The target is 2-C-methyl-D-erythritol 2,4-cyclodiphosphate synthase from the Terrabacteria group.

Target sequence: MIRIGQSTDIHQLVIGRKCMLGGIEIPHEKGLLGHSDADVLLHVVGEAILGALGLGDLGDHFADTNSAYKDLNSATIVQYAVNLMKKKGYHIGNIDTIILCQAPKISPYKREIKDNIALLLEVSAEDVNIKATTGENLGFIGRGEGIMAQAAVLLVKNSI

Starting nanobody, numbered sequentially along the chain: EVQLAESGGGLVEPGGSLRLSCAASGRDVEIYLMGWGRQAPGKQRELVATILDSGFTHYVDSVKGRFTISRDNAKNTVYLQMNSLKPEDTAVYYCNALYIDSSNRLTSSWGQGTQVTVSS

Here is the predicted structure of the unmutated complex.
């Protein structure tokens, strides 16, 4: 028994914020706007898992009508999704991700991001893939106005 | 639904310690996440520590190394051990829980709060 989930999200880049991606701080003059650490990659990782479980999106779990959790740390969001996955009797087969980012360059940080996501998901780093691409100087990605992240996850039903 | 009762607040000198506790009633529900928020005068409420039912914790930077959150899942009780308290820790501290309610909806509840005052 297998299930798939996916997520796409965009966070704005602004001066005065740290650029957190996959739990890793990437040095840059701008960082991601949002509550807490605003880590768009971790958000799509968590949301993809929720989607594979048929449990909706982050808004369904952490909507602003429940304002206590608008400031929730992104690693906690991922761990929450992993806990729900375990309770439903699934484990991660693999996860693939894409970061669409004109600047900063992502390539030097891919290994650290991969290892940190694998730690949070409790999987082998071999089951986590990090891809990065630019906006080709086009659109809001190309103008450095935001970073887009995407994730696709495969869940596998536990044997017993 | 889930009702939260905080205790352990009070007046303490800088460098002192307090231990907050919060019991959640409503045992027919599964509580996924518990936490502590605080609201200082003139400020918005902020989460300072959270703990999942798995034991995974997170702390804001201003309290790391000084505060420890823990949880007894059997009693649906969360604790906050606050050490090395500073005047800037003065706030009303609120317990929070994230759970599935009787209508099968994901919901959160806040307690009524307990005052912590750090002053000489």
């Amino acid at each position: 028994m297998i299930r798939i989930g996916q997520s796409t999200d965009i966070h704005q880049l602004v001066i005065g914020r740290k650029c957190m991606l996959g739990g890793i701080e990437i040095p840059h003059e701008k960082g991601l706007l949002g509550h807490s650490d605003a880590d768009v990659l971790l958000h799509v990782v968590g949301e993809a898992i929720l989607g594979a479980l048929g449990l909706g999106d982050l808004g369904d779990h952490f909507a602003d009508t429940n304002s206590a959790y608008k400031d929730l740390n992104s690693a906690t969001i991922v761990q929450y999704a992993v806990n729900l996955m375990k309770k439903k009797g699934y484990h991660i087969g693999n996860i693939d991700t894409i970061i669409l980012c004109q600047a900063p360059k992502i390539s030097p940080y891919k290994r650290e991001i991969k290892d940190n996501i694998a730690l949070l998901l409790e999987v082998s780093a071999e089951d986590v893939n990090i891809k990065a691409t630019t906006g080709e100087n086009l659109g809001f990605i190309g103008r450095g106005e935001g970073i887009m992240a995407q994730a696709a996850v495969l869940l596998v039903k536990n044997s017993i | 639904e889930v009702q939260l009762a905080e205790s352990g607040g009070g007046l303490v000198e800088p460098g002192g310690s307090l231990r907050l506790s919060c019991a959640a009633s409503g045992r027919d529900v599964e509580i996924y996440l518990m936490g502590w928020g605080r609201q200082a005068p003139g400020k918005q409420r902020e989460l300072v520590a959270t703990i999942l039912d798995s034991g995974f914790t997170h702390y804001v930077d201003s309290v790391k190394g000084r505060f420890t959150i823990s949880r007894d899942n059997a009693k649906n009780t969360v604790y906050l051990q606050m050490n090395s308290l500073k005047p800037e820790d003065t706030a009303v501290y609120y317990c929070n829980a994230l759970y599935i309610d009787s209508s099968n909806r994901l919901t959160s509840s806040w307690g009524q709060g307990t005052q912590v005052t750090v002053s000489s």

All structures are computed models, and every binding outcome is a prediction drawn from them, not a measurement.

The first variant combined F56Y in CDR2 with L98I in CDR3 and was a much poorer predicted binder than the starting design. Tyr56 kept the phenylalanine's contacts with target Ala75, Thr76 and Gln79 and also reached Leu120. Ile98 retained target Tyr69 but gave up Tyr80, while binder Leu52 lost Thr76. Thinner packing may have contributed, although neither change was tested alone. The starting design remained the current lead.

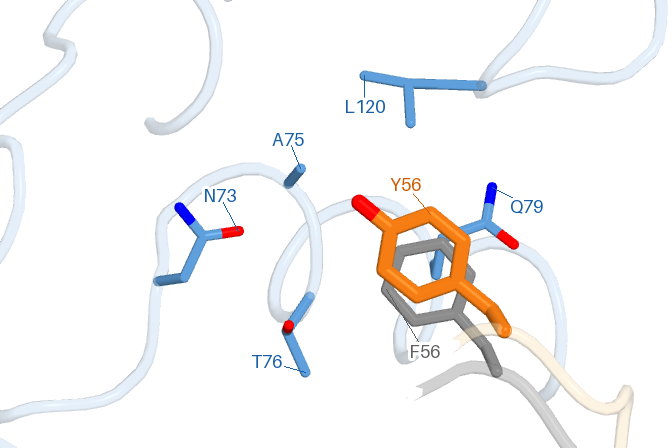
F56Y beside target Ala75, Thr76, Gln79 and Leu120, with the old side chain in gray, the new one in orange and target residues in blue. Each close-up shows one of several predicted models, with close polar atoms joined by dashes; the text goes by what most predictions agree on, which may be fewer bonds.

With Y32W in CDR1, S54T in CDR2 and A97Y in CDR3, the nanobody was predicted to bind more weakly. Tyr32 had lain against target Tyr80, Leu84 and Lys87, whereas the larger tryptophan met Thr76 and Tyr80. Thr54 lacked the serine's hydrogen bond to target Asn83, and Tyr97 found no stable partner. Binder Leu33 and Leu47 both left target Tyr69, losses that a new salt bridge from binder Asp61 to target Lys18 apparently did not offset.

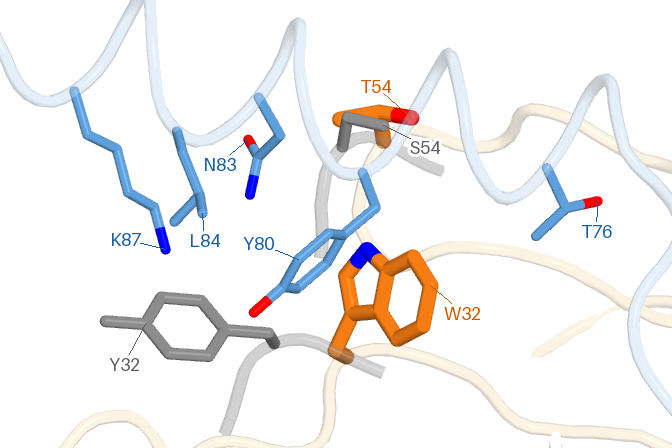
Y32W and S54T with target Thr76, Tyr80, Asn83, Leu84 and Lys87.

S54I together with L98F was predicted to be strongly deleterious. The complex could not be modeled with confidence, so no new contacts could be assigned. Isoleucine lacks the hydroxyl with which Ser54 could bond to target Asn83, and phenylalanine may have been too bulky for the space between target Tyr69 and Tyr80.

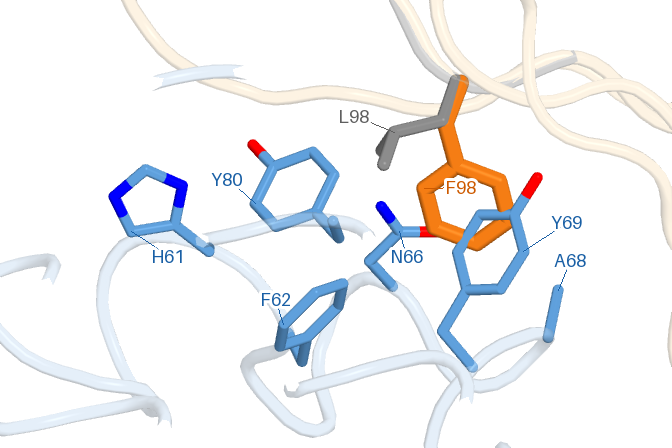
L98F near target Phe62, Tyr69 and Tyr80, with the variant overlaid on the earlier design's pose.

A variant carrying Y32F, S54A and the CDR3 change S108H was predicted to bind far more weakly. The nanobody shifted on the target, and Phe32 met target Gln79, Tyr80 and Asn83, leaving Leu84 and Lys87. Ala54 made no hydrogen bond to Asn83, while His108 lay against target Tyr69 as the serine had. The salt bridge between binder Glu30 and target Lys87 also broke, suggesting that the shift loosened this end of the interface.

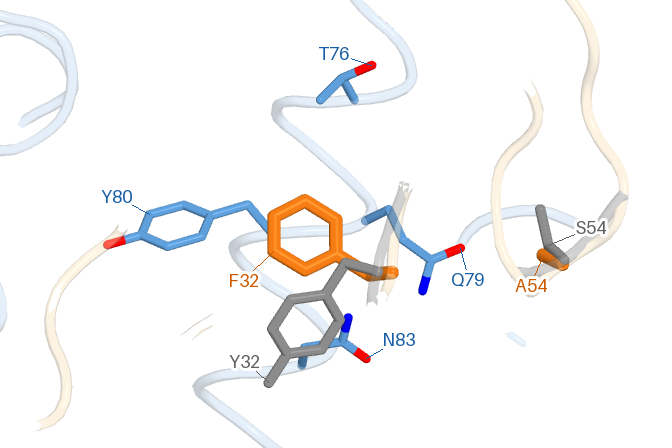
Y32F and S54A near target Gln79, Tyr80 and Asn83, with the old binder overlaid on the new pose.

Pairing S54N with L106V in CDR3 gave a better predicted binder. Asn54 rested against target Asn83 in place of the serine's hydrogen bond, and the shorter Val106 kept the contact with target His61. Binder Leu98 gained target Phe62, although Leu47 lost Tyr69. The gain may reflect closer seating of CDR3 against the target's aromatic residues. Both changes were carried forward in the current lead.

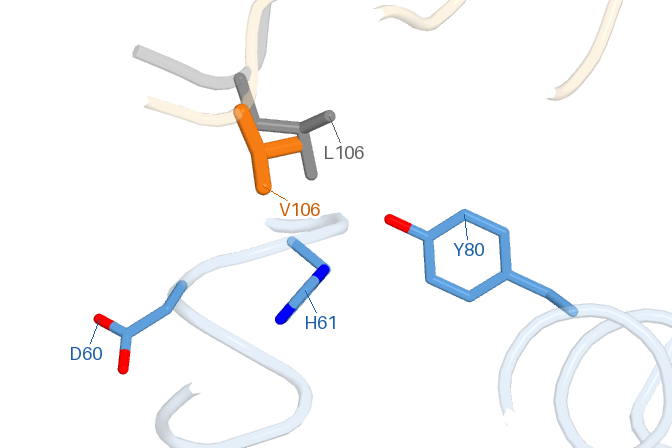
L106V beside target Asp60, His61 and Tyr80.

T50V in CDR2 and S108L were jointly predicted to be deleterious. Thr50 had only grazed target Leu72 and Thr76, whereas valine settled against Tyr69 and Leu72. Leu108 preserved the contact with target Tyr69, but binder Leu33 lost Leu72. The added hydrophobic surface may have displaced existing packing, and leucine offered no polar group to the Tyr69 hydroxyl.

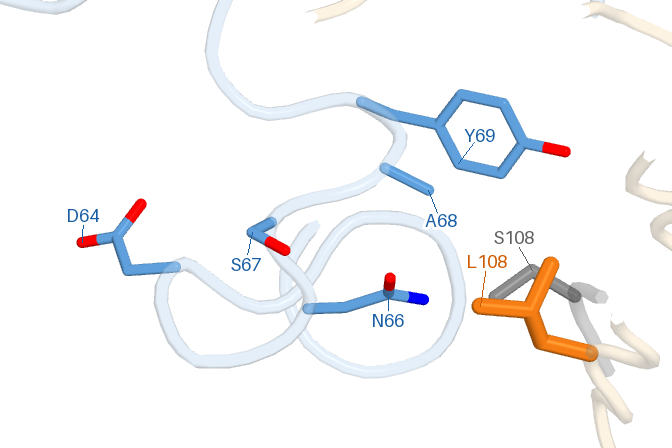
S108L near target Asn66, Ser67, Ala68 and Tyr69.

The combination of L33R in CDR1, D53P in CDR2 and N96Y in CDR3 was a far poorer predicted binder. No reliable binding arrangement emerged. In the current lead, Leu33 lay against target Tyr69 and Leu72, Asp53 engaged Asn83 and Lys87, and Asn96 hydrogen-bonded to Tyr69. The variant put a charge into a hydrophobic patch, removed a salt-bridging carboxylate and replaced a compact amide with a large ring, any of which could have been costly.

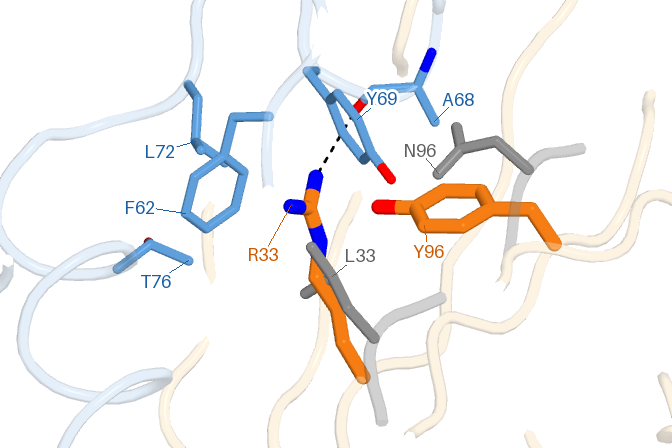
L33R and N96Y with target Phe62, Ala68, Tyr69 and Leu72.

Introducing Y32Q, L33W, L52Q and L98I was predicted to weaken binding greatly. The model gave no dependable placement of the nanobody. The original residues had together covered a largely hydrophobic surface that included target Phe62, Tyr69, Leu72, Tyr80 and Leu84. Glutamine may have been a poor substitute for CDR2 Leu52 against target Gln79 and Tyr80, or tryptophan too large at position 33, but the effects could not be separated.

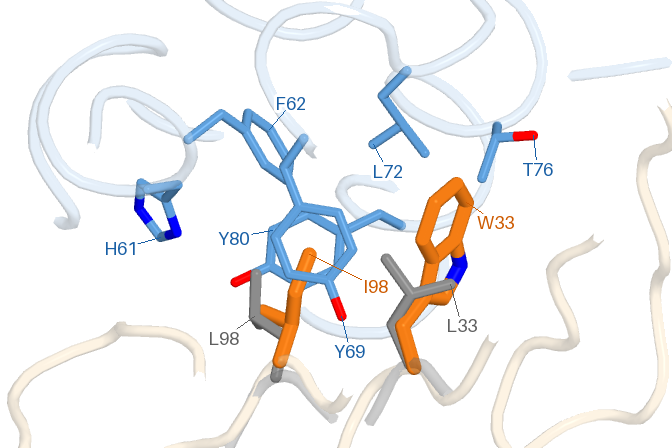
L98I and L33W near target Phe62, Tyr69, Leu72 and Tyr80, with the variant overlaid on the earlier design's pose.

For T50E, N54D, N96K and L98I together, the prediction was much weaker binding. The position of the nanobody was again uncertain. Glu50 would have brought a charge close to target Leu72, and Lys96 would have replaced the amide bonded to Tyr69 with a long cationic chain. Burying charges without partners is generally expensive and offered one plausible explanation.

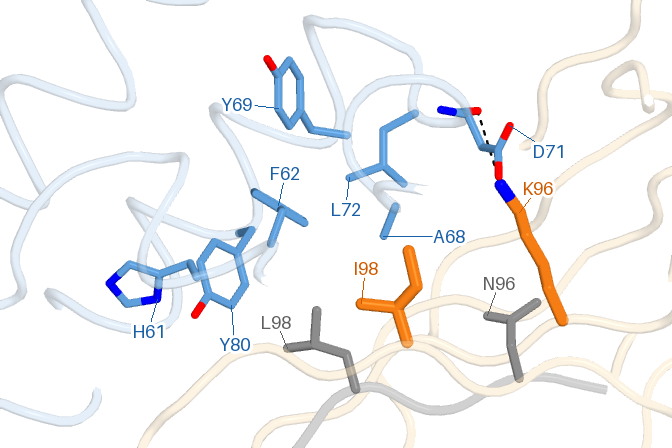
L98I and N96K with target Phe62, Tyr69, Leu72 and Tyr80.

Y32N, L52Y, D53N and S108Y made up a variant predicted to be severely deleterious. It yielded no trustworthy complex. Neutral Asn53 could not have reproduced the salt bridge to target Lys87, and tyrosines at binder positions 52 and 108 may have crowded target Tyr80 and Tyr69, respectively. The part played by Y32N was unresolved.

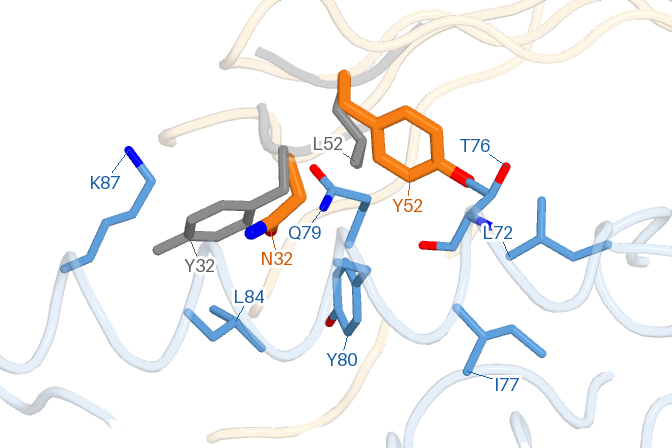
L52Y and Y32N near target Gln79, Tyr80, Leu84 and Lys87, with the variant overlaid on the earlier design's pose.

Combining L33F, F56Y and S108N was predicted to be neutral. Phe33 extended the leucine's contacts with target Tyr69 and Leu72 to Phe62 and Tyr80, and Asn108 added hydrogen bonds to target Tyr69 and the His61 backbone. However, Tyr56 lost target Ala75, binder Leu98 lost Tyr69, and framework Glu46 approached the similarly charged target Asp71. Gains and losses may have canceled, and the current lead was retained.

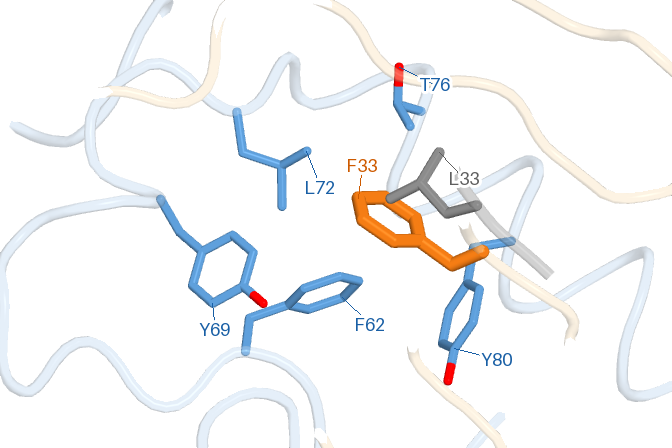
L33F among target Phe62, Tyr69, Leu72, Thr76 and Tyr80.

The variant with F56K and V106T was a considerably poorer predicted binder. Phe56 had covered target Ala75, Thr76 and Gln79, but lysine touched only Gln79. Thr106 added a hydrogen bond to target His61 and binder Ile100 reached Leu84, while binder Ser108 lost Tyr69. Removing the flat ring from the target helix seemed the likelier cause, though it was not isolated.

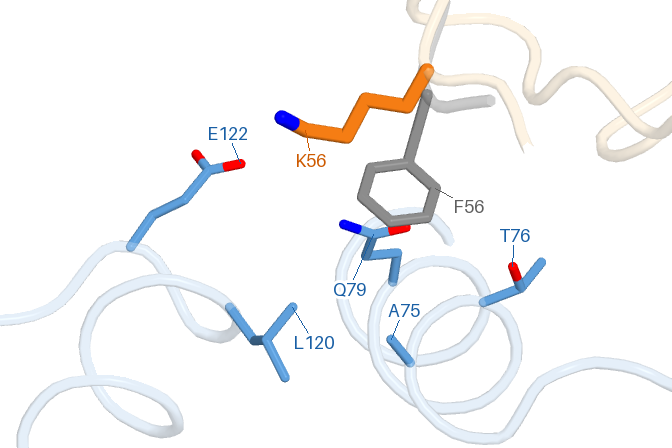
F56K beside target Ala75, Thr76 and Gln79.

N54L, L98M and S108G were together predicted to make binding much weaker. Leu54 still touched target Asn83. Met98 kept the packing against target Phe62, Tyr69 and Tyr80, but the backbone hydrogen bond from this position to Tyr69 disappeared. Gly108 made no lasting contact, and binder Asn96 and Phe56 lost their packing against Tyr69 and Thr76, respectively. Weakened support around Tyr69 may have accounted for much of the decline.

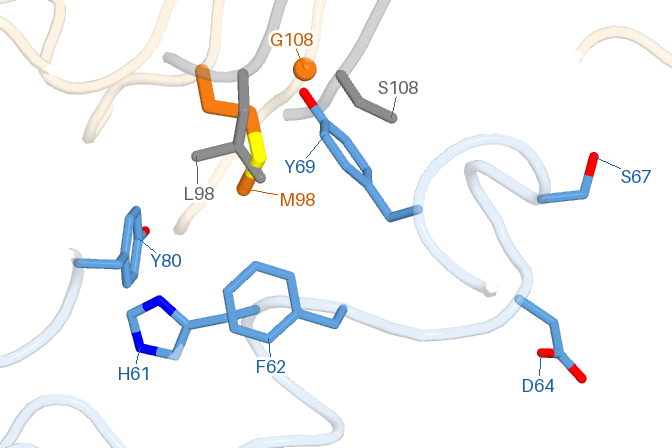
L98M and S108G with target His61, Phe62, Tyr69 and Tyr80.

With L33F, L98I and the further CDR3 changes I100F and V106S, the nanobody was predicted to bind more tightly. Phe33 spread across target Phe62, Tyr69, Leu72, Thr76 and Tyr80. Ile100 had merely brushed target Leu84, whereas Phe100 lay against Leu55, His61 and Leu84. Ser106 and the unchanged Ser108 gained hydrogen bonds to target His61 and Tyr69, respectively. Ile98 gave up Tyr80 and the backbone bond to Tyr69, and binder Glu46 again neared target Asp71. The new rings may have compensated for these costs, which could explain why L98I was tolerated here after appearing in poorer variants. This design became the current lead.

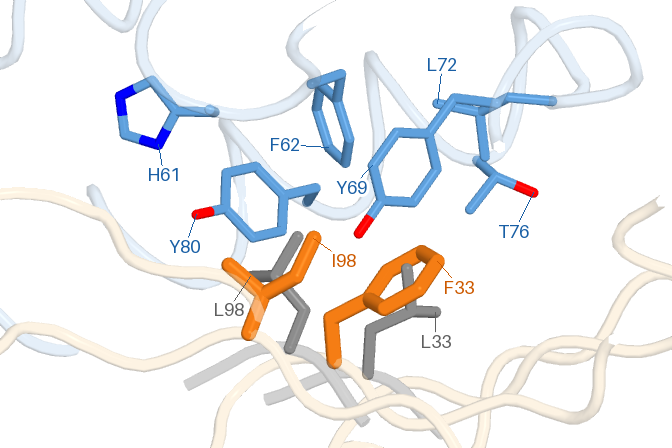
L33F and L98I among target Phe62, Tyr69, Leu72, Thr76 and Tyr80.

Applied to that design, L52W, N96H and S106Q were predicted to be highly deleterious. No credible bound structure was obtained. Each change enlarged a residue already touching the target, with Leu52 against Gln79 and Tyr80, Asn96 bonded to Tyr69, and Ser106 bonded to His61. Crowding was therefore a plausible cause.

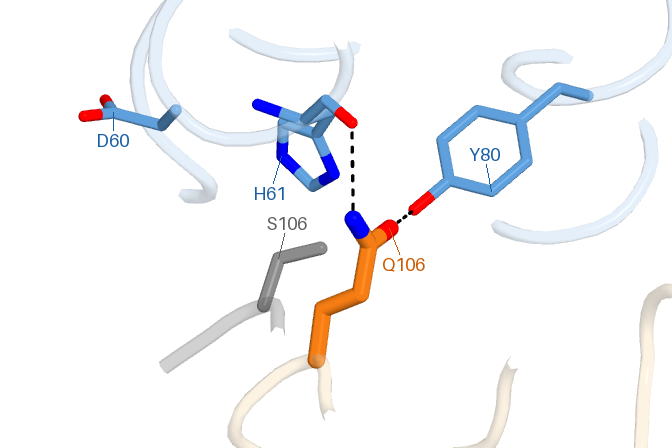
S106Q near target Asp60, His61 and Tyr80.

Y32P, the CDR2 change H58D and S108D together produced a better predicted binder. Pro32 kept target Leu84 but released Lys87, so an aromatic ring was evidently dispensable here. His58 had simply rested against target Asn73, whereas Asp58 also hydrogen-bonded to Asn73 and Thr76. Asp108 retained the hydrogen bond to target Tyr69 and added packing against it. Short carboxylates may have suited these polar partners, and proline may have stiffened CDR1. All three changes were kept.

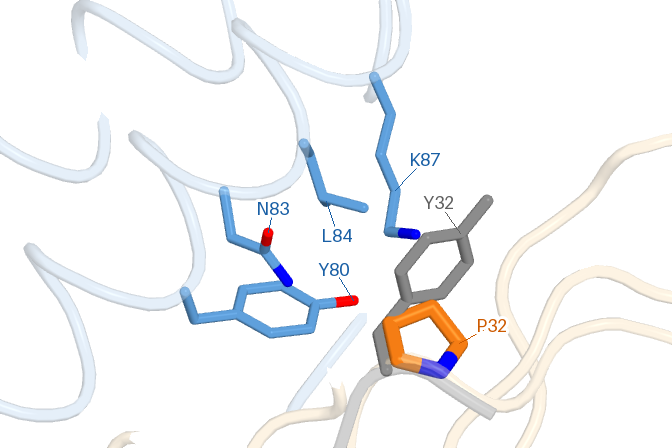
Y32P beside target Tyr80, Asn83, Leu84 and Lys87.

This variant was the best overall and was predicted to bind far more tightly than the starting nanobody, with a confidently modeled interface. It carried Y32P, L33F, S54N, H58D, L98I, I100F, L106S and S108D.

Final sequence: EVQLAESGGGLVEPGGSLRLSCAASGRDVEIPFMGWGRQAPGKQRELVATILDNGFTDYVDSVKGRFTISRDNAKNTVYLQMNSLKPEDTAVYYCNAIYFDSSNRSTDSWGQGTQVTVSS

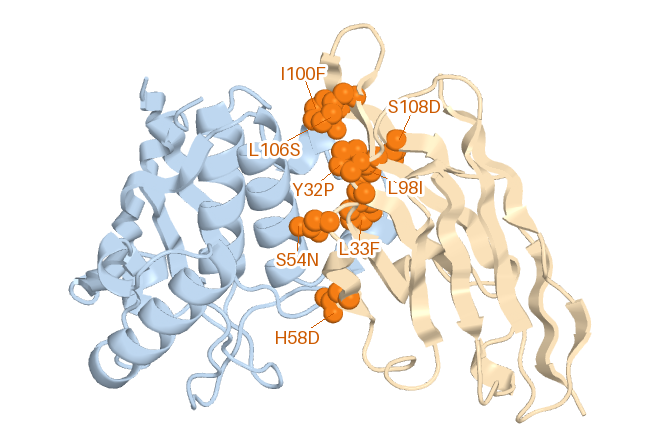
The final complex, with the target in pale blue, the binder in pale orange and side chains that differ from the start as orange spheres.

Because changes always came in groups, the preferences at individual positions remained inferences. The predictions favored hydrophobic coverage of target Phe62, Tyr69, Leu72 and Tyr80, supplied by binder Phe33, Leu47, Leu52 and Ile98, with framework Trp110 on Ala68 and Tyr69. They also favored aromatic rings at binder position 100, against target Leu55, His61 and Leu84, and at position 56, against Thr76 and Gln79.

Around this core, the predictions favored compact polar side chains. Binder Asn96 and Asp108 bonded to target Tyr69, Ser106 to His61, and Asp58 to Asn73 and Thr76. Binder Asn54 lay against target Asn83, and the acidic Glu30 and Asp53 paired with Lys87.

The predictions disfavored variants with large rings at binder positions 52, 96 or 108, charges at 33, 50 or 96, lysine at 56, or aliphatic residues at 54. Every variant that replaced binder Leu52, Asp53 or Asn96 lacked a confidently modeled complex, making these the positions the predictions most favored leaving intact.